Interviewer: The binder covers a mostly helical surface of a Lacticaseibacillus PTS EIIA type-2 domain-containing protein, where small alanines and serines lie among leucines and charged side chains.

The target sequence is: MFALLKKQVLVNVELKDPSELTAIAKVASFAGEKLDLASQTLRSGFLASEASGARIVSGHIALTHASSPDVKKVEVVIVNFDAAIAWGENAQVDTVVGVIVPESADTDAAMQAVLGKLESWKA

The starting minibinder, 91 residues long, is: MEKELKKLFNLLEKKGGVIDKDFEKFLIKFFNKIREVFKLKKKGKYSKKEFEKQFKEIMDDFEDKATKKYKRFDDEFIEKILELLYLIAKN

The predicted pose of the binder on its target:
């Protein structure tokens, strides 16, 4: 299931009112467009992930997840913003990685697989 | 009405809208729902997965009802209200 992860990337994004919510809304909108998913419920899922605890990678990447009944495999979207966004209690991020997980899949396993790919993609 | 909700209503009135009593009750209802979910999480009553499910269901229900019942508010206004509710409830 995680043997081949593909990503959709959007770069140089400018947010009108930069915040954790507006960034997540943009990530959900991008994912909805690319994957033909309802962006509204993806946004709620990403917010729930953040409400349970922010996950910051490499000091500047927010890693967040949402479950969806409408995907058959783990999908990854990456959105790079052109400005730093306050995230959680004390972080600043310029990149959000949204992991959309099938409802039948193990979310923790999916997040670990994406973390491994992010390290590979940095090189 | 809690102090945080009063701040929310003041901000909404300044943004240029008269908030009718039905919308006020709607906001109070969802603020209380979100706040209860955070309380239960702090008490250790929810697994991480169950907390996320409950939170998501409340936010989905809020947005669905807000866009259907209060069509006179555009999506940007509803998103701003969502942000304020999230920030207030999180703290």
């Amino acid at each position: 299931m995680f043997a081949l992860l593909k990503k959709q990337v959007l770069v140089n994004v400018e947010l009108k009112d930069p915040s954790e919510l507006t960034a997540i809304a943009k990530v959900a909108s991008f994912a909805g467009e690319k994957l033909d998913l309802a962006s509204q419920t993806l946004r709620s899922g990403f917010l729930a992930s953040e409400a349970s605890g922010a996950r910051i990678v490499s000091g500047h990447i927010a890693l967040t997840h949402a479950s969806s009944p409408d995907v058959k495999k783990v999908e990854v979207v990456i959105v790079n913003f052109d400005a730093a966004i306050a995230w959680g209690e004390n972080a600043q991020v310029d990149t959000v990685v949204g992991v959309i997980v099938p409802e039948s899949a193990d979310t923790d396993a999916a997040m670990q697989a994406v973390l491994g790919k992010l390290e590979s993609w940095k090189a | 009405m809690e102090k945080e909700l009063k701040k929310l209503f003041n901000l909404l009135e300044k943004k240029g809208g008269v908030i009718d009593k039905d919308f006020e009750k709607f906001l109070i209802k969802f603020f209380n729902k979100i706040r209860e979910v955070f309380k239960l999480k702090k008490k250790g009553k929810y697994s991480k997965k169950e907390f996320e499910k409950q939170f998501k269901e409340i936010m989905d229900d809020f947005e669905d009802k807000a866009t259907k019942k209060y069509k006179r508010f555009d999506d940007e206004f509803i998103e701003k209200i969502l942000e304020l509710l999230y920030l207030i409830a999180k703290n």

How do they fit together?

Designer: Every structure and binding effect here is computed, not measured. The binder's third helix lays Phe51 and Phe55 over the patch around target Ala51, while its Glu52 hydrogen-bonds to target Ser52 and His65. Binder Asp60 bonds to target Thr41 and Ser44, and binder Glu63 and Glu79 form salt bridges with target Arg43.

Interviewer: Each step alters the working design, the best binder so far. Does glycine in place of Lys41, with tyrosine in place of Phe55, count as a gain in binding?

Designer: No, it is predicted to lose binding, so neither swap stays. Glycine, in the second helix, gives up lysine's contact with target Ser52, while tyrosine keeps phenylalanine's contacts with target Leu47, Ala48 and Ala51. Glycine may also loosen the helix, but the effects can't be separated.

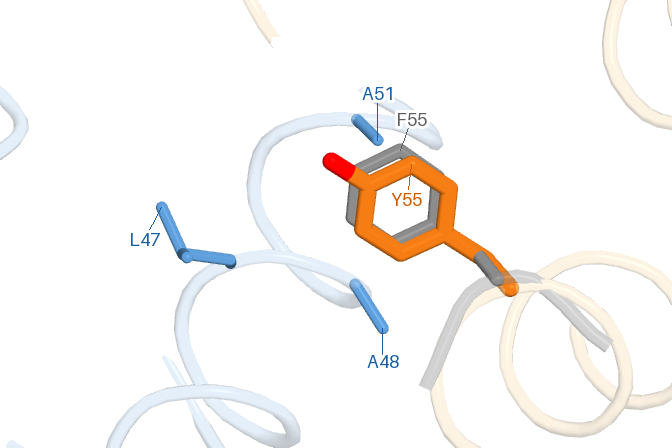
Tyrosine in place of Phe55, with the old side chain gray, the new one orange, and target Leu47, Ala48 and Ala51 blue. The close-ups each come from a single predicted structure, whose polar contacts are dashed; a bond that most other predictions lack is treated as absent in the text.

Interviewer: What do serine in place of Glu52 and glutamine in place of Asp60 do to affinity?

Designer: They lower predicted affinity sharply and are dropped. No reliable bound arrangement emerges. Both original acids hydrogen-bond to the target, so the pair may remove two anchors at once.

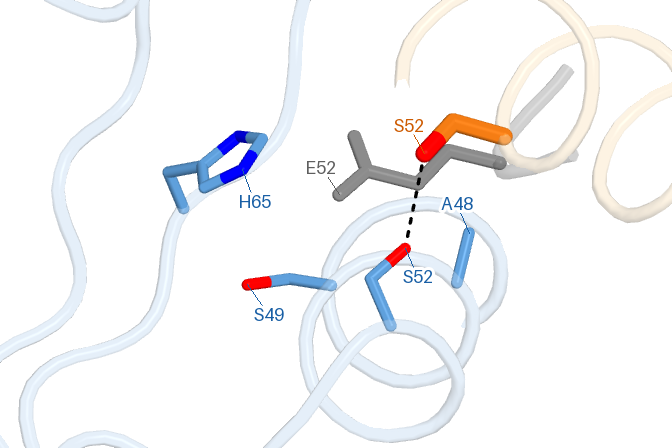
Serine in place of Glu52, with target Ala48, Ser49, Ser52 and His65.

Interviewer: Should I expect a boost from phenylalanine in place of Lys41 and tyrosine in place of Glu83?

Designer: Yes, a boost is predicted, and both join the working design. Phe41 keeps the contact with target Ser52. Tyr83, in the fourth helix, gives up a hydrogen bond to target Ser19 but reaches target Leu47 as well as Leu21. A ring plausibly suits those leucines better than an acid, though either swap could contribute.

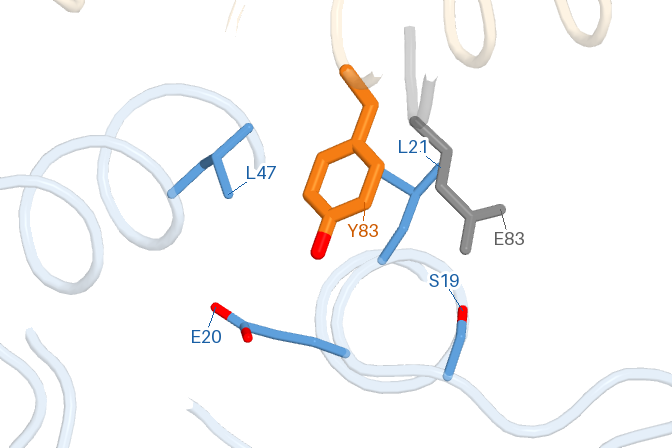
Tyrosine in place of Glu83, with target Ser19, Glu20, Leu21 and Leu47.

Interviewer: Is there a gain with tyrosine in place of Phe55 and phenylalanine in place of Tyr83?

Designer: No, the computed loss is large, and the working design stands. Position 55 still meets target Ala48 and Ala51, but Phe83 keeps only target Leu21, losing Leu47. The hydroxyl of Tyr83 may help position its ring.

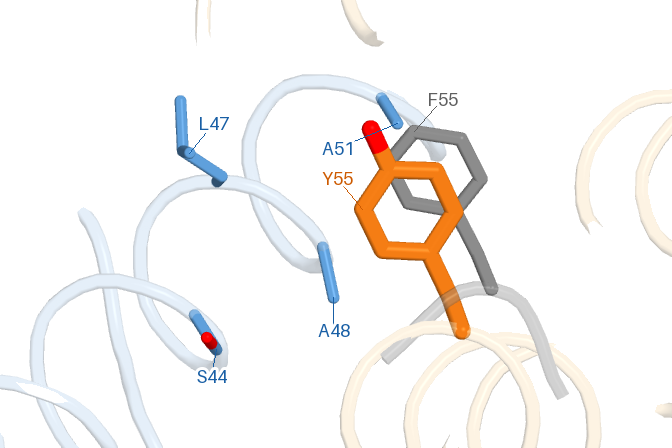
Tyrosine in place of Phe55, with target Ser44, Leu47, Ala48 and Ala51.

Interviewer: How does affinity respond to glutamate in place of Lys49 and isoleucine in place of Met59?

Designer: It holds about steady in the prediction, and neither is kept. Position 49 has no lasting target contact with either charge. Ile59 retains target Ser44 but loses Leu47 and Ala48, suggesting that methionine's extra reach matters little.

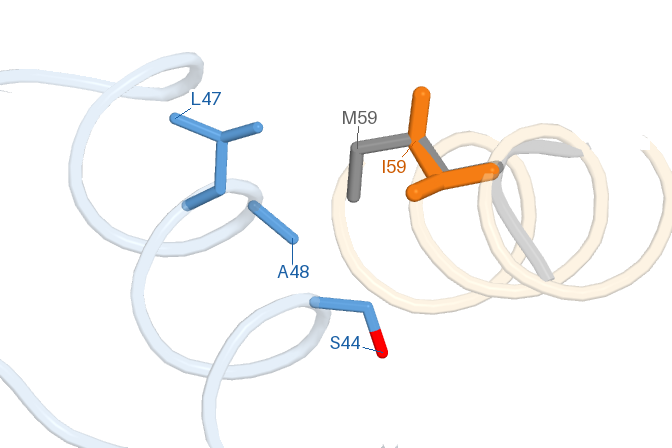
Isoleucine in place of Met59, with target Ser44, Leu47 and Ala48.

Interviewer: Should tyrosine in place of both Phe41 and Phe51 boost binding?

Designer: No, expect a decline, so both phenylalanines stay. Tyr41 only grazes target Ser52, while Tyr51 preserves the contacts with target Ala51 and Ser52. Binder Tyr86 even gains a hydrogen bond to target Glu20, so the contacts don't clearly explain the decline.

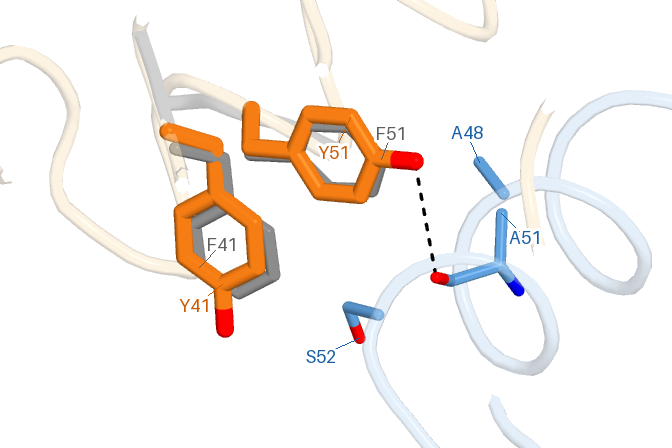
Tyrosine in place of Phe51 and Phe41, with target Ala48, Ala51 and Ser52.

Interviewer: Would leucine in place of both Glu52 and Tyr83 make a gain-of-binding variant?

Designer: No, it loses heavily in predicted binding and is set aside. Leu52 touches target Ala48 and His65, but its side chain cannot make glutamate's hydrogen bonds. Leu83 meets target Leu21 without reaching Leu47. Either loss could matter.

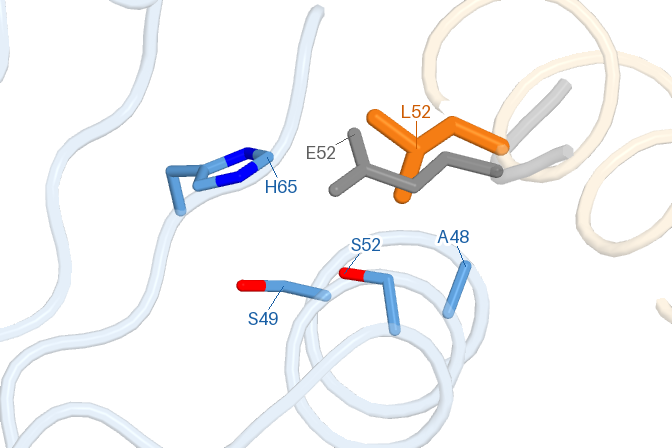
Leucine in place of Glu52, with target Ala48, Ser49, Ser52 and His65.

Interviewer: What happens to affinity with tryptophan in place of Phe41 and serine in place of Asp60?

Designer: Modelled affinity falls, so neither carries forward. Tryptophan rests against target Ser52 as phenylalanine does. Ser60 loses aspartate's hydrogen bond to target Ser44, perhaps because it is too short to span the gap.

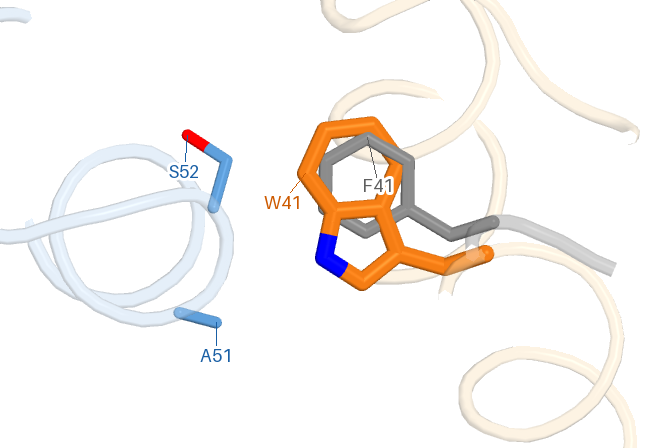
Tryptophan in place of Phe41, with target Ala51 and Ser52.

Interviewer: Can I expect a boost from methionine in place of Phe41 and valine in place of Phe55?

Designer: Yes, one is predicted, and this becomes the working design. Met41 lets go of target Ser52, and Val55 keeps target Ala48 but loses Ala51. Meanwhile, binder Tyr86 gains hydrogen bonds to the backbone of target Leu47 and Ala51. Less bulk may let the helices settle differently against the surface.

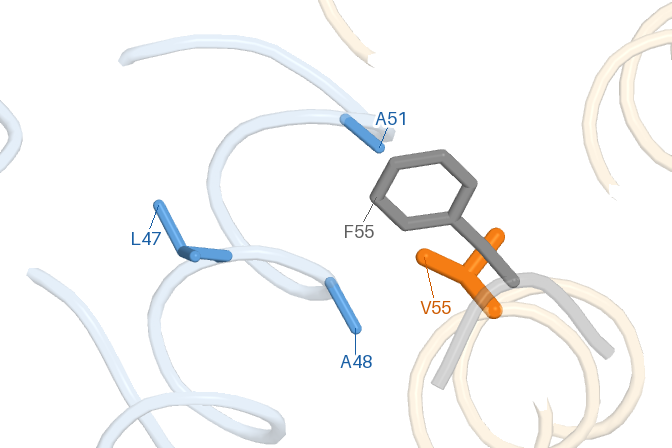
Valine in place of Phe55, with target Leu47, Ala48 and Ala51.

Interviewer: Do threonine in place of Glu63 and tyrosine in place of Lys80 amount to a gain?

Designer: No, the computed effect is neutral, and neither stays. Thr63 replaces the salt bridge to target Arg43 with a hydrogen bond. Tyr80 gives up a salt bridge to target Asp17 and just brushes Leu21. New contacts from binder Met59 and Glu79 may compensate.

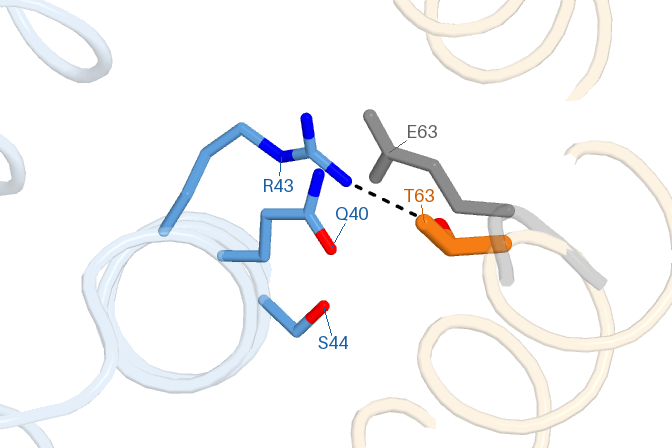
Threonine in place of Glu63, with target Gln40, Arg43 and Ser44.

Interviewer: What do tyrosine in place of Val55 and phenylalanine in place of Lys80 do to affinity?

Designer: They lower it greatly in the prediction, so both are discarded. Tyr55 adds contacts with target Leu47 and Ala51, but binder Tyr83 loses its contact with that leucine, and binder Tyr86 its bond to the leucine's backbone. Phe80 also forfeits the salt bridge to target Asp17. In this pairing, local gains seem to come at the neighbours' expense.

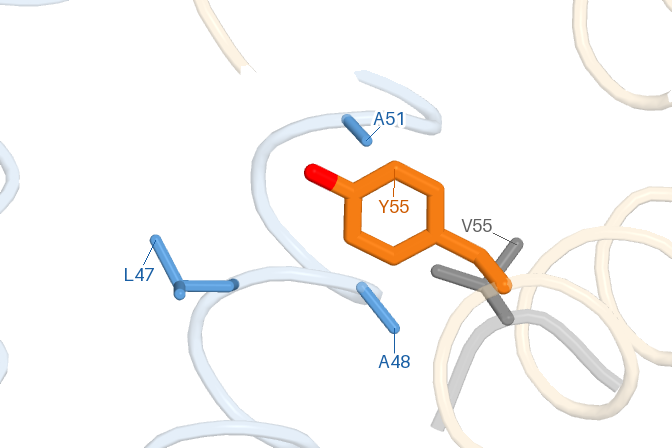
Tyrosine in place of Val55, with target Leu47, Ala48 and Ala51.

Interviewer: Should arginine in place of Glu52 and histidine in place of Glu79 strengthen binding?

Designer: No, expect it to weaken, leaving the working design unchanged. Arg52 touches target Ser52 and His65 without glutamate's hydrogen bonds, probably because its side chain donates such bonds and cannot accept them. His79 trades the salt bridge with target Arg43 for a hydrogen bond.

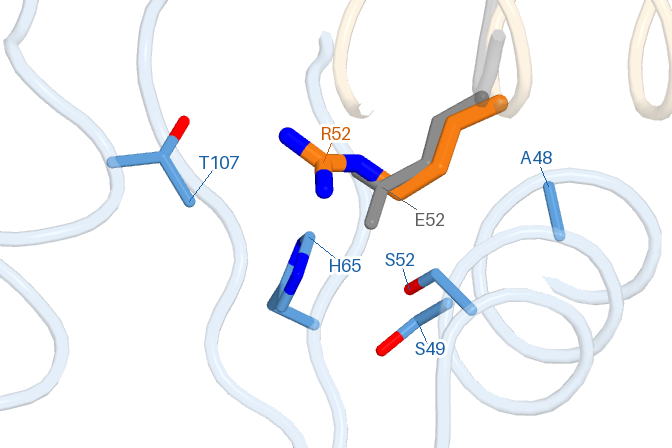
Arginine in place of Glu52, with target Ala48, Ser52, His65 and Thr107.

Interviewer: Is leucine in place of Glu79, with lysine in place of Tyr83, a gain-of-binding variant?

Designer: No, a large loss is predicted, and the pair is dropped. Leu79 lies against target Arg43 with no salt bridge. Lys83 keeps target Leu21 but loses Leu47, and binder Tyr86 and Lys90 lose hydrogen bonds to the target backbone. A charge may be poorly suited to those leucines.

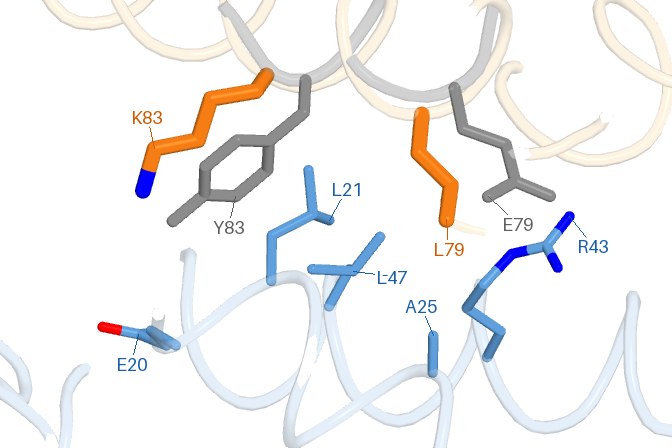
Leucine in place of Glu79 and lysine in place of Tyr83, with target Leu21, Arg43 and Leu47.

Interviewer: Where does affinity go with phenylalanine in place of Met41 and leucine in place of Glu79?

Designer: Predicted affinity rises, and both enter the working design. Phe41 only skims target Ser52. Leu79 sacrifices the salt bridge but now touches target Leu21 as well as Arg43, plausibly extending the nonpolar patch beside binder Tyr83. That makes Lys83 the likelier cause of the previous step's loss.

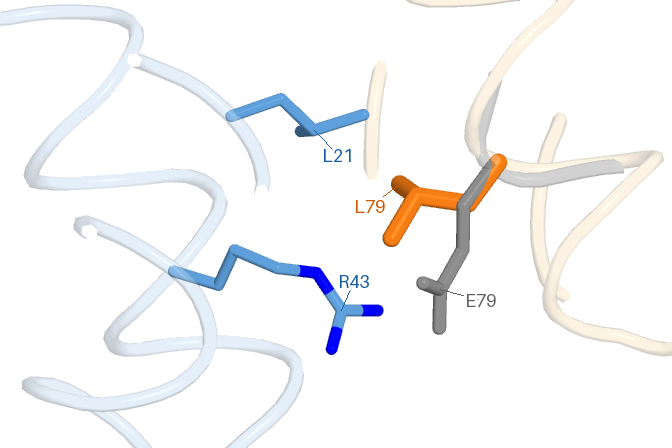
Leucine in place of Glu79, with target Leu21 and Arg43.

Interviewer: Is a boost likely from lysine in place of Glu52 and glutamine in place of Tyr83?

Designer: No, expect a steep decline, so neither is adopted. The modelled placement is too uncertain to read contacts from. Presumably it hurts to reverse the charge facing target His65 while taking the ring away from target Leu21 and Leu47.

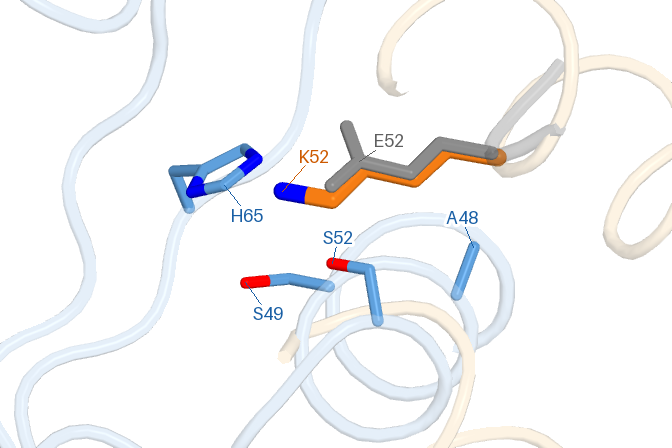
Lysine in place of Glu52, laid onto the earlier design's pose, with target Ala48, Ser52 and His65.

Interviewer: Does the binder gain from tyrosine in place of Val55 and asparagine in place of Tyr83?

Designer: No, computed binding falls a long way, and both are rejected. Tyr55 spreads onto target Leu47 and Ala51, while the short, polar Asn83 loses that leucine. Binder Tyr86 also loses its hydrogen bonds to the target backbone, which may add to the cost.

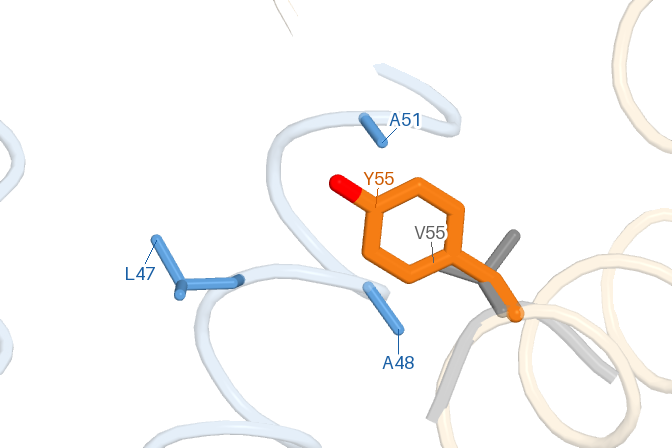
Tyrosine in place of Val55, with target Leu47, Ala48 and Ala51.

Interviewer: What does tyrosine in place of both Val55 and Glu63 do to affinity?

Designer: Nothing meaningful is predicted, so the working design stands. Tyr55 adds target Ala51, while Tyr63 keeps target Gln40 but loses the salt bridge to Arg43. Here binder Tyr83 and Tyr86 keep their contacts, which may be why Tyr55 is tolerated.

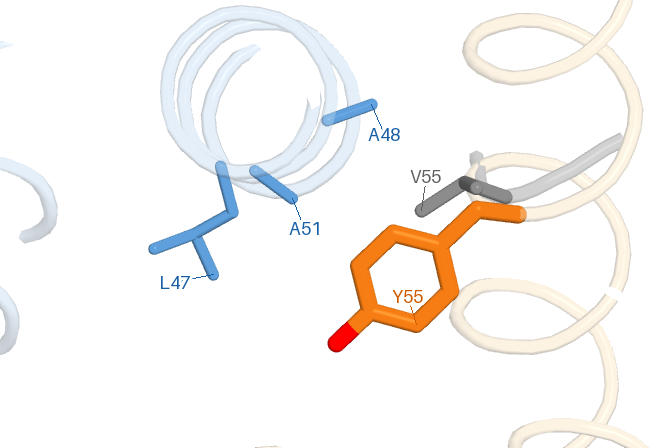
Tyrosine in place of Val55, with target Leu47, Ala48 and Ala51.

Interviewer: Should I expect tryptophan in place of Met59 and tyrosine in place of Glu63 to boost binding?

Designer: No, expect no real change, and neither is retained. Trp59 sits more fully against target Ser44 and Leu47 than methionine does. That may be offset by Tyr63 losing the salt bridge to target Arg43 and binder Asp60 losing its bond to target Thr41.

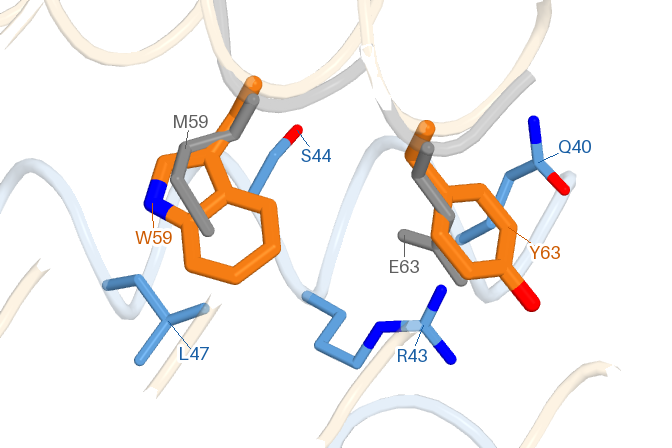
Tryptophan in place of Met59 and tyrosine in place of Glu63, with target Gln40, Arg43, Ser44 and Leu47.

Interviewer: Which design comes out best overall?

Designer: The one with phenylalanine in place of Lys41, valine in place of Phe55, leucine in place of Glu79 and tyrosine in place of Glu83. Its predicted binding is far better than the start's, and its interface is modelled with confidence.

Its sequence is: MEKELKKLFNLLEKKGGVIDKDFEKFLIKFFNKIREVFKLFKKGKYSKKEFEKQVKEIMDDFEDKATKKYKRFDDEFILKILYLLYLIAKN

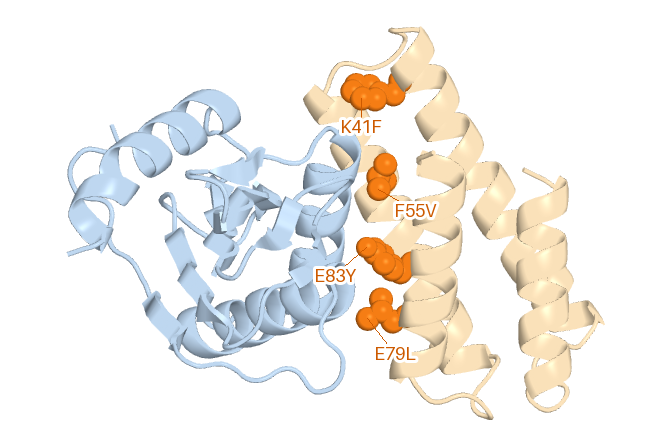
The whole final complex, with the target pale blue, the binder pale orange, and side chains that differ from the start as orange spheres.

Interviewer: So what does this target want from a binder?

Designer: The predictions favor nonpolar cover for its leucines, with binder Tyr83 across target Leu21 and Leu47, and binder Leu79 against target Leu21 and Arg43. They favor a compact valine at binder position 55, over target Ala48, with binder Tyr86 bonding to the target backbone. Binder Phe38 and Phe51 cover target Ala51. The polar anchors appear to be two acids, binder Glu52 for target Ser52 and His65, and binder Asp60 for target Thr41 and Ser44. Binder positions 59 and 63 are more forgiving.

Because the swaps come in pairs, these individual roles are inferences. Still, every variant that replaces binder Glu52, Asp60 or Tyr83 is predicted to bind worse, and so are most with Tyr55. The predictions favor leaving those three in place and avoiding bulk that disturbs the contacts of binder Tyr83 and Tyr86.